# Side-chain swaps in a minibinder against a Vagococcus acidifermentans PRD domain-containing protein

Target sequence: MISNERRGIVDVHTQKAEILTNSPDREALEKTMSFIDGLLSEKDIKPTPVQYVVMMNHVNEMIKRSITQDRLPEFDLEMFADVSEESLGMAMQVVECIGKLSEEEGYLLSIHFETAKNN

Starting binder, 73 residues: VSISFSSKTLVTDIATLVIMFLLLLILIYLRRNGGGANKEEKQKAADEILLGALKGVREIRREVEEEEEERRQ

Two binder helices covered the site. Helix 1 lay along target L108, I111, H112 and T115 and the neighbouring loops. Helix 2 crossed target T48, V50, V53 and V54 toward the polar D11, Q15 and E18.

All structures and binding outcomes here were computed, and none was measured in an assay. Each variant was compared with the parent sequence, the best design up to that point. Swaps always name binder residues.

## L23→F + R58→V

Under this variant, interaction with the target was predicted to be disfavoured. F23 kept leucine's helix 1 contacts and added target V54. V58 rested against target Q15 and E18, but lost arginine's salt bridge to E18 and hydrogen bond to N57. Losing those polar links may have outweighed the extra packing.

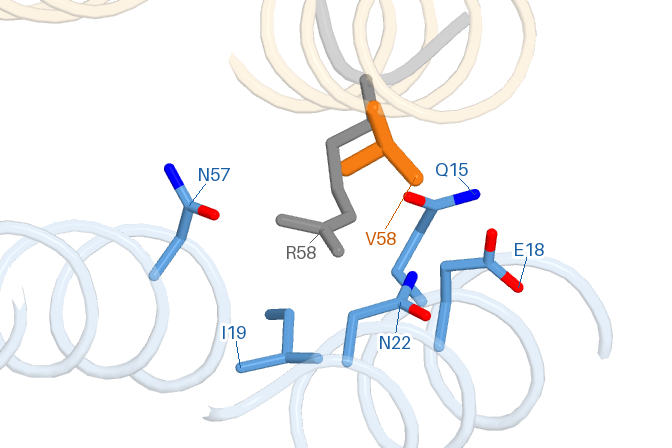
Close-up of R58→V by target Q15, E18 and N57, with the old side chain gray, the new one orange and target residues blue. Each close-up shows one of several predicted models, with close polar atoms joined by dashes; the text goes by what most predictions agree on, which may be fewer bonds.

## L24→V + L54→F

The computed verdict was neutral. In helix 1, V24 still met target I111. In helix 2, F54 covered target Q15, V53, V54 and N57 as leucine had. Both spots seemed to accept hydrophobic side chains of another size.

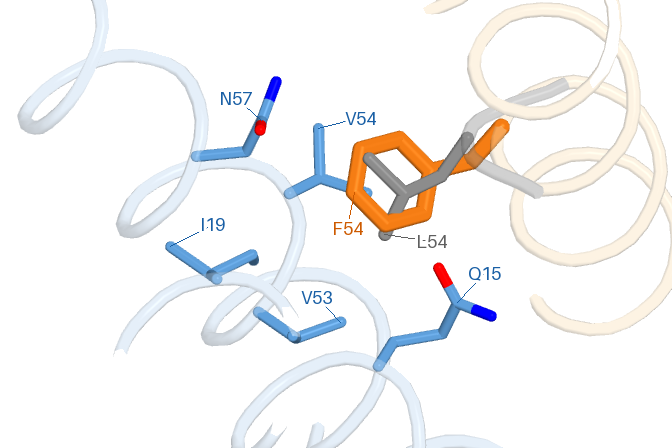
L54→F with target Q15, V53, V54 and N57.

## Q43→V + R58→K

Predicted affinity held. In helix 2, V43 only grazed target T48, where glutamine had packed. K58 kept the positive charge and the salt bridge to target E18, and hydrogen-bonded to Q15 in place of N57, plausibly an even trade.

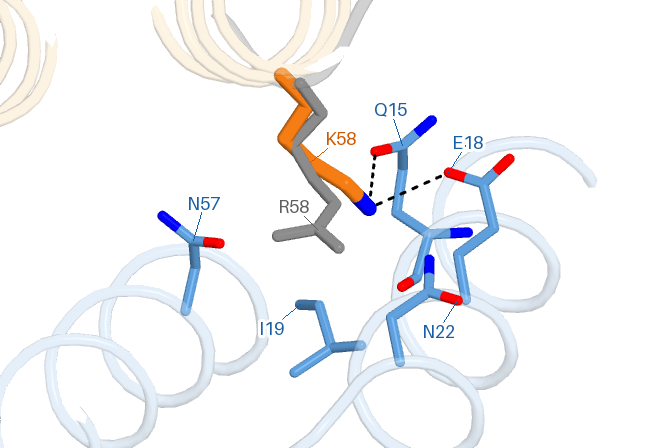
R58→K with target Q15, E18 and N57.

## I26→A + L51→F

These swaps had a neutral influence on modelled binding. A26 gave up a marginal helix 1 contact with target T115. In helix 2, F51 spread beyond target V12 and V50 onto D11, Q15 and V53. Binder K55 lost its salt bridge to target D11, perhaps offsetting the wider coverage.

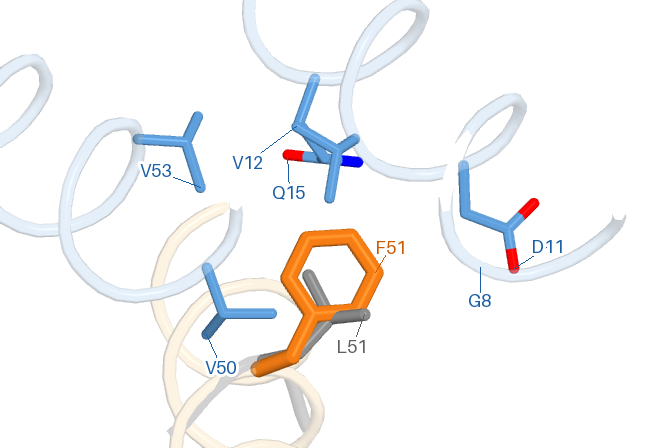
L51→F with target D11, V12, Q15 and V50.

## L27→N + L51→Y

Predicted affinity stayed the same. N27 traded packing against target E114 for contact with I111 and a hydrogen bond to T115. Y51 hydrogen-bonded to target D11, while binder K55 lost that partner. Both rings tried at 51 thus seemed to compete with the lysine.

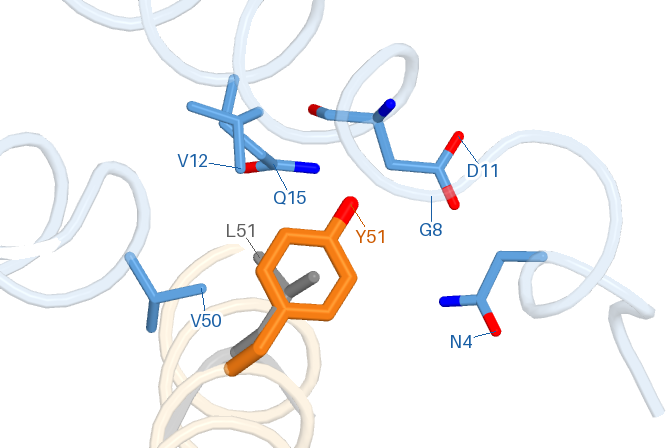
L51→Y with target D11, V12, Q15 and V50.

## D47→N + L50→T

The modelled binder held the target far less firmly, and no reliable placement emerged. Midway along helix 2, D47 had hydrogen-bonded to target T48, and L50 had brushed target V50 and V54. Threonine's branched, polar side chain may have unsettled the helix, but the swaps were not separated.

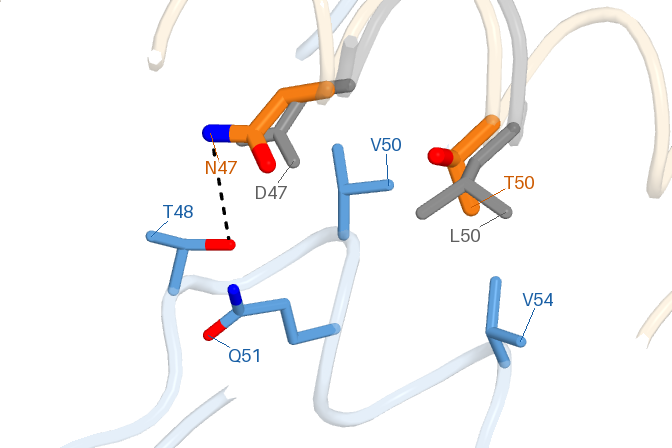
D47→N + L50→T with target T48, V50, Q51 and V54.

## L24→E + D47→T

Interaction was predicted to be strongly disfavoured, with no trustworthy bound arrangement. E24 put a charge where leucine had met the hydrophobic target I111, and T47 replaced the acid that bonded to target T48. Either could have been responsible.

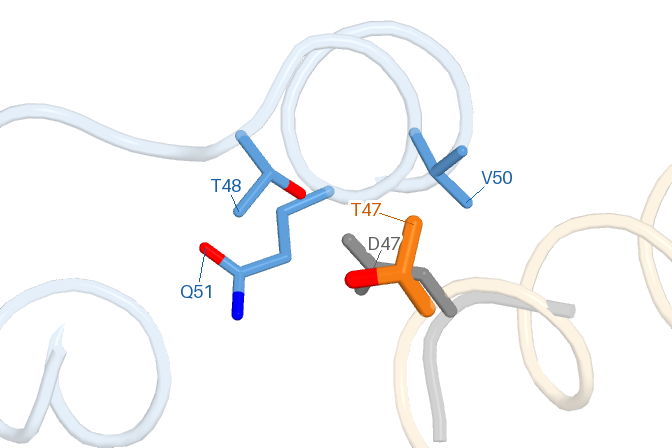
D47→T, overlaid on the parent's pose, with target T48, V50 and Q51.

## D13→I + D47→N

The predicted verdict was neutral. In helix 1, I13 only skimmed target R71 and P73, where aspartate had packed against P73. N47 preserved the hydrogen bond to target T48, so a charge seemed unnecessary there. This pointed to L50→T, alone or in combination, as the cause of the earlier large loss.

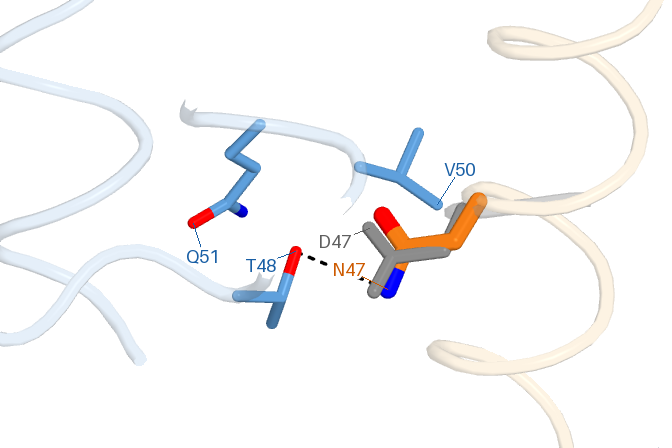
D47→N with target T48, V50 and Q51.

## K55→Y + R62→Y

Predicted affinity decreased. Helix 2 lost its salt bridges from K55 to target D11 and from R62 to target E18. Y55 lay against target I9 and V10 instead, and Y62 just reached R6, suggesting a shifted fit. Uncharged rings probably suited this acidic stretch less well.

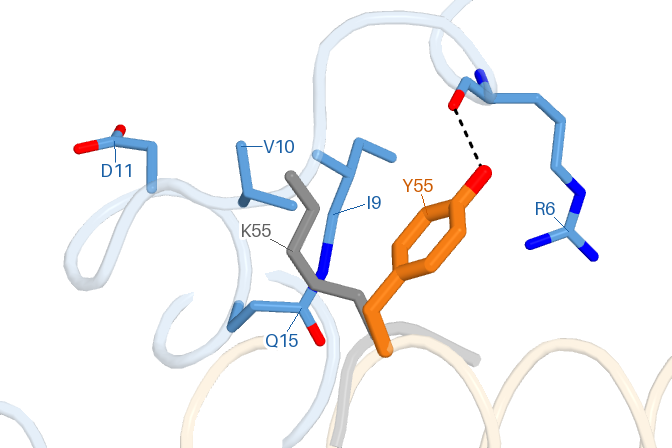
K55→Y with target I9, V10, D11 and Q15.

## L24→V + R31→S

Modelled binding was essentially unchanged. V24 again met target I111. At the end of helix 1, the short S31 lost arginine's salt bridge to target E114 and hydrogen bond to the D82 backbone. These links appeared dispensable here.

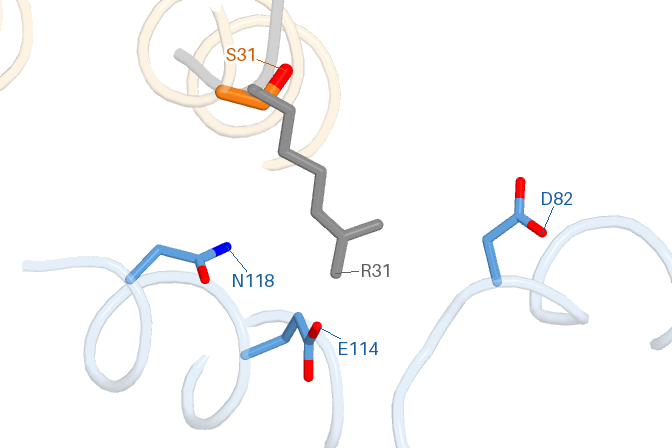
R31→S with target D82, E114 and N118.

## T12→S + R58→Q

Predicted affinity went up, and this variant became the parent sequence. In helix 1, S12 kept threonine's hydrogen bond to target E61. Q58 kept the bond to target N57 but gave up the salt bridge to E18. Binder R61 switched from target E61 to E18, so the acid still had a partner. That rearrangement may have helped, though neither swap was tested alone.

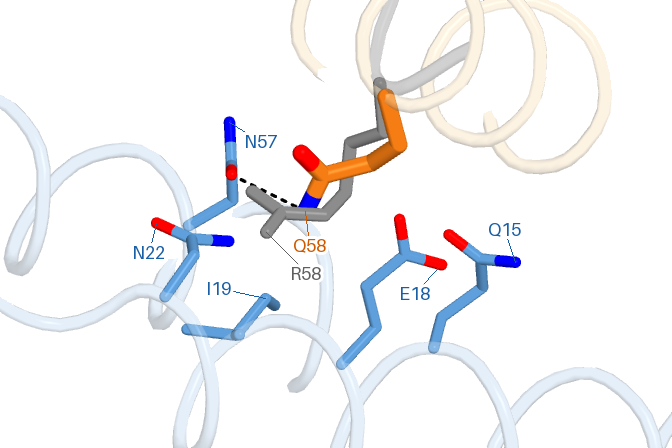
R58→Q with target Q15, E18 and N57.

## R31→Y + L54→E

The modelled binder held the target far less firmly and found no dependable position. Y31 removed the salt bridge to target E114, but serine had done so without evident cost. The likelier cause was E54, which put a charge where leucine had covered target V53 and V54. Tyrosine's bulk could not be ruled out.

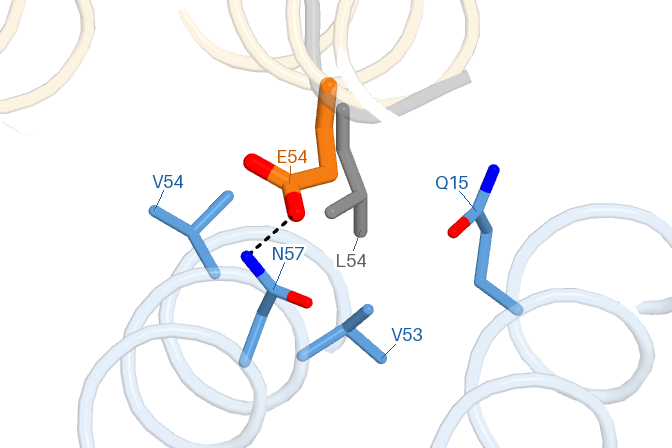
L54→E with target Q15, V53, V54 and N57.

## F5→K + D13→I

Interaction was predicted to be favoured, and both helix 1 swaps were carried forward. Neither residue at 5 made steady contact, and I13, like aspartate, only grazed target R71, L72 and P73. The contacts did not explain the gain, and D13→I had earlier been part of a neutral pair.

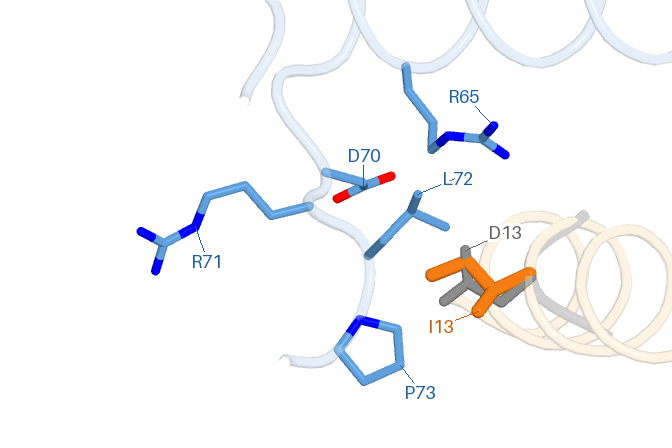
D13→I with target R71, L72 and P73.

## L23→Q + R62→F

The computed verdict was a loss. Q23 hydrogen-bonded to target H112 and T115 but lost leucine's contact with I111. F62 gave up the salt bridge to target E18 and found no lasting partner. Both variants with a ring at 62 had now fared worse, suggesting that the charge was useful.

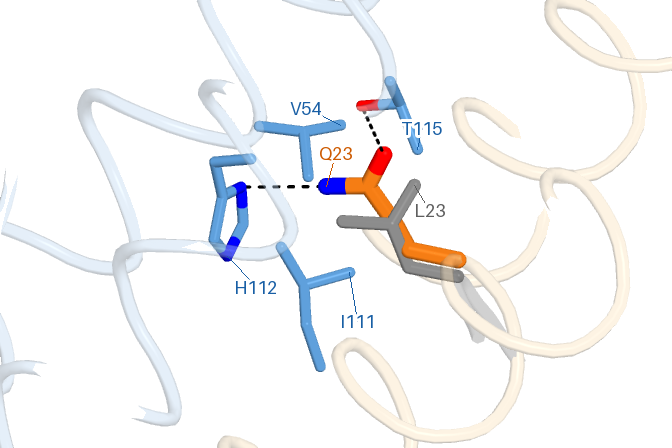
L23→Q with target I111, H112 and T115.

## I13→E + R61→H

Predicted affinity decreased. E13 remained at the fringe of the target's R71–P73 loop. H61 hydrogen-bonded to target E61 but lost arginine's salt bridge to E18 and packing against N22. With position 58 now uncharged, that bridge may have been hard to spare.

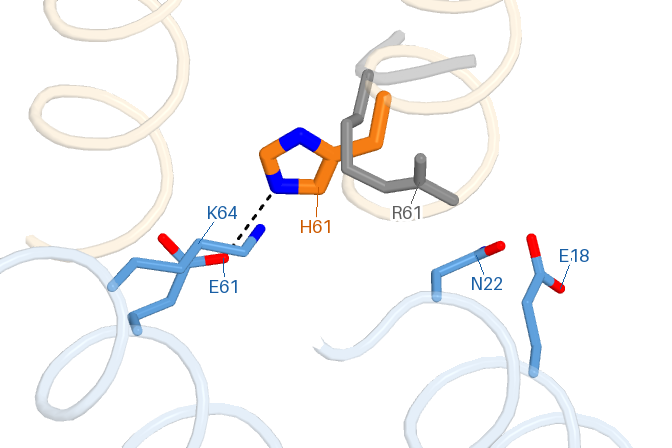
R61→H with target E18, N22 and E61.

## M20→A + I28→R

These helix 1 swaps favoured modelled binding and entered the parent sequence. A20 kept contact with target L108 but dropped methionine's contacts with H58 and H112. Isoleucine at 28 had made no steady contact, whereas R28 formed a salt bridge to target D82. Binder R31 also gained a hydrogen bond to target N118. The new charge pair was a plausible cause, though the smaller alanine may also have helped.

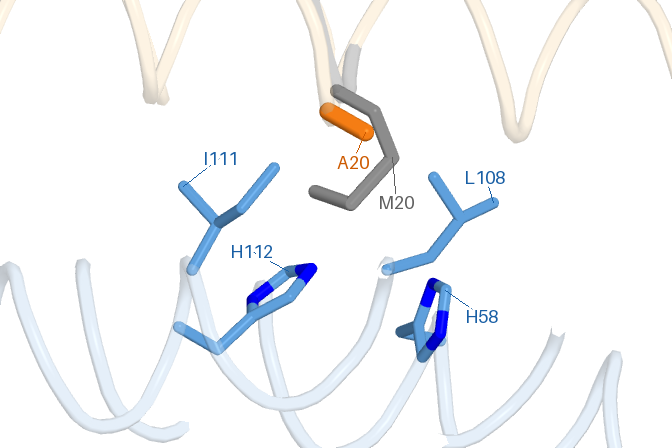
M20→A with target H58, L108 and H112.

## L17→A + L23→N

Predicted affinity stayed the same, so the parent was retained. A17 lost target F75 and only brushed L108, while binder F21 picked up target F75 and F80, perhaps compensating. N23 hydrogen-bonded to target H112 and T115, where leucine had packed, showing that a polar residue could be accommodated.

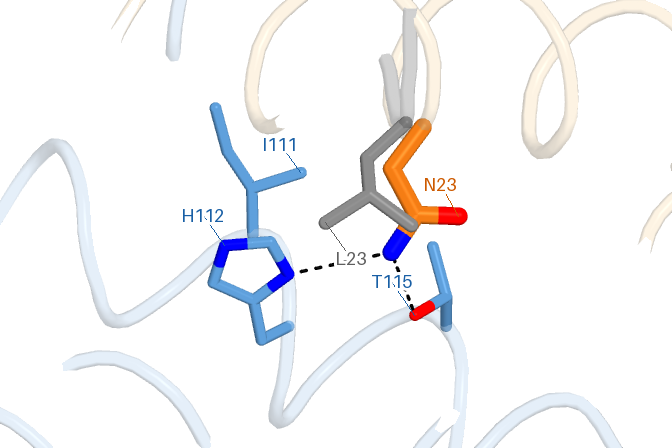
L23→N with target I111, H112 and T115.

## The best design

The best design carried F5→K + T12→S + D13→I + M20→A + I28→R + R58→Q. Its predicted binding was far better than the start's, and its interface was modelled with confidence.

Final sequence: VSISKSSKTLVSIIATLVIAFLLLLILRYLRRNGGGANKEEKQKAADEILLGALKGVQEIRREVEEEEEERRQ

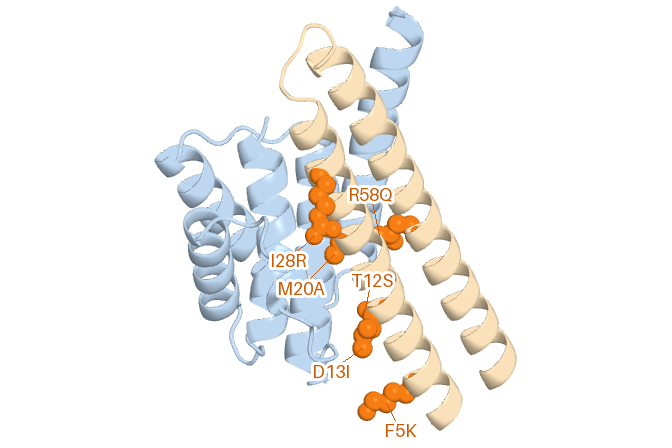
The final complex, with the target pale blue, the binder pale orange and side chains changed from the start as orange spheres.

## What the target wants

Because swaps came in pairs, these preferences are inferences. On helix 2, the predictions favoured leucine or phenylalanine at 54 over target V53 and V54, leucine at 50, and aspartate or asparagine at 47 to bond with target T48. They also favoured positive side chains at 55, 61 and 62, facing target D11 and E18, with glutamine at 58 bonding to target N57. Rings at 51 brought no gain.

On helix 1, the predictions favoured a small hydroxyl side chain at 12 for target E61, alanine at 20 by target L108, leucine or valine at 24 against target I111, and arginine at 28 for target D82. Position 23 accepted leucine or asparagine.

The largest predicted losses came in variants with an acid at 24 or 54 or threonine at 50, making these the first choices to avoid. Replacing the positive residues at 55, 61 or 62 with rings was also disfavoured.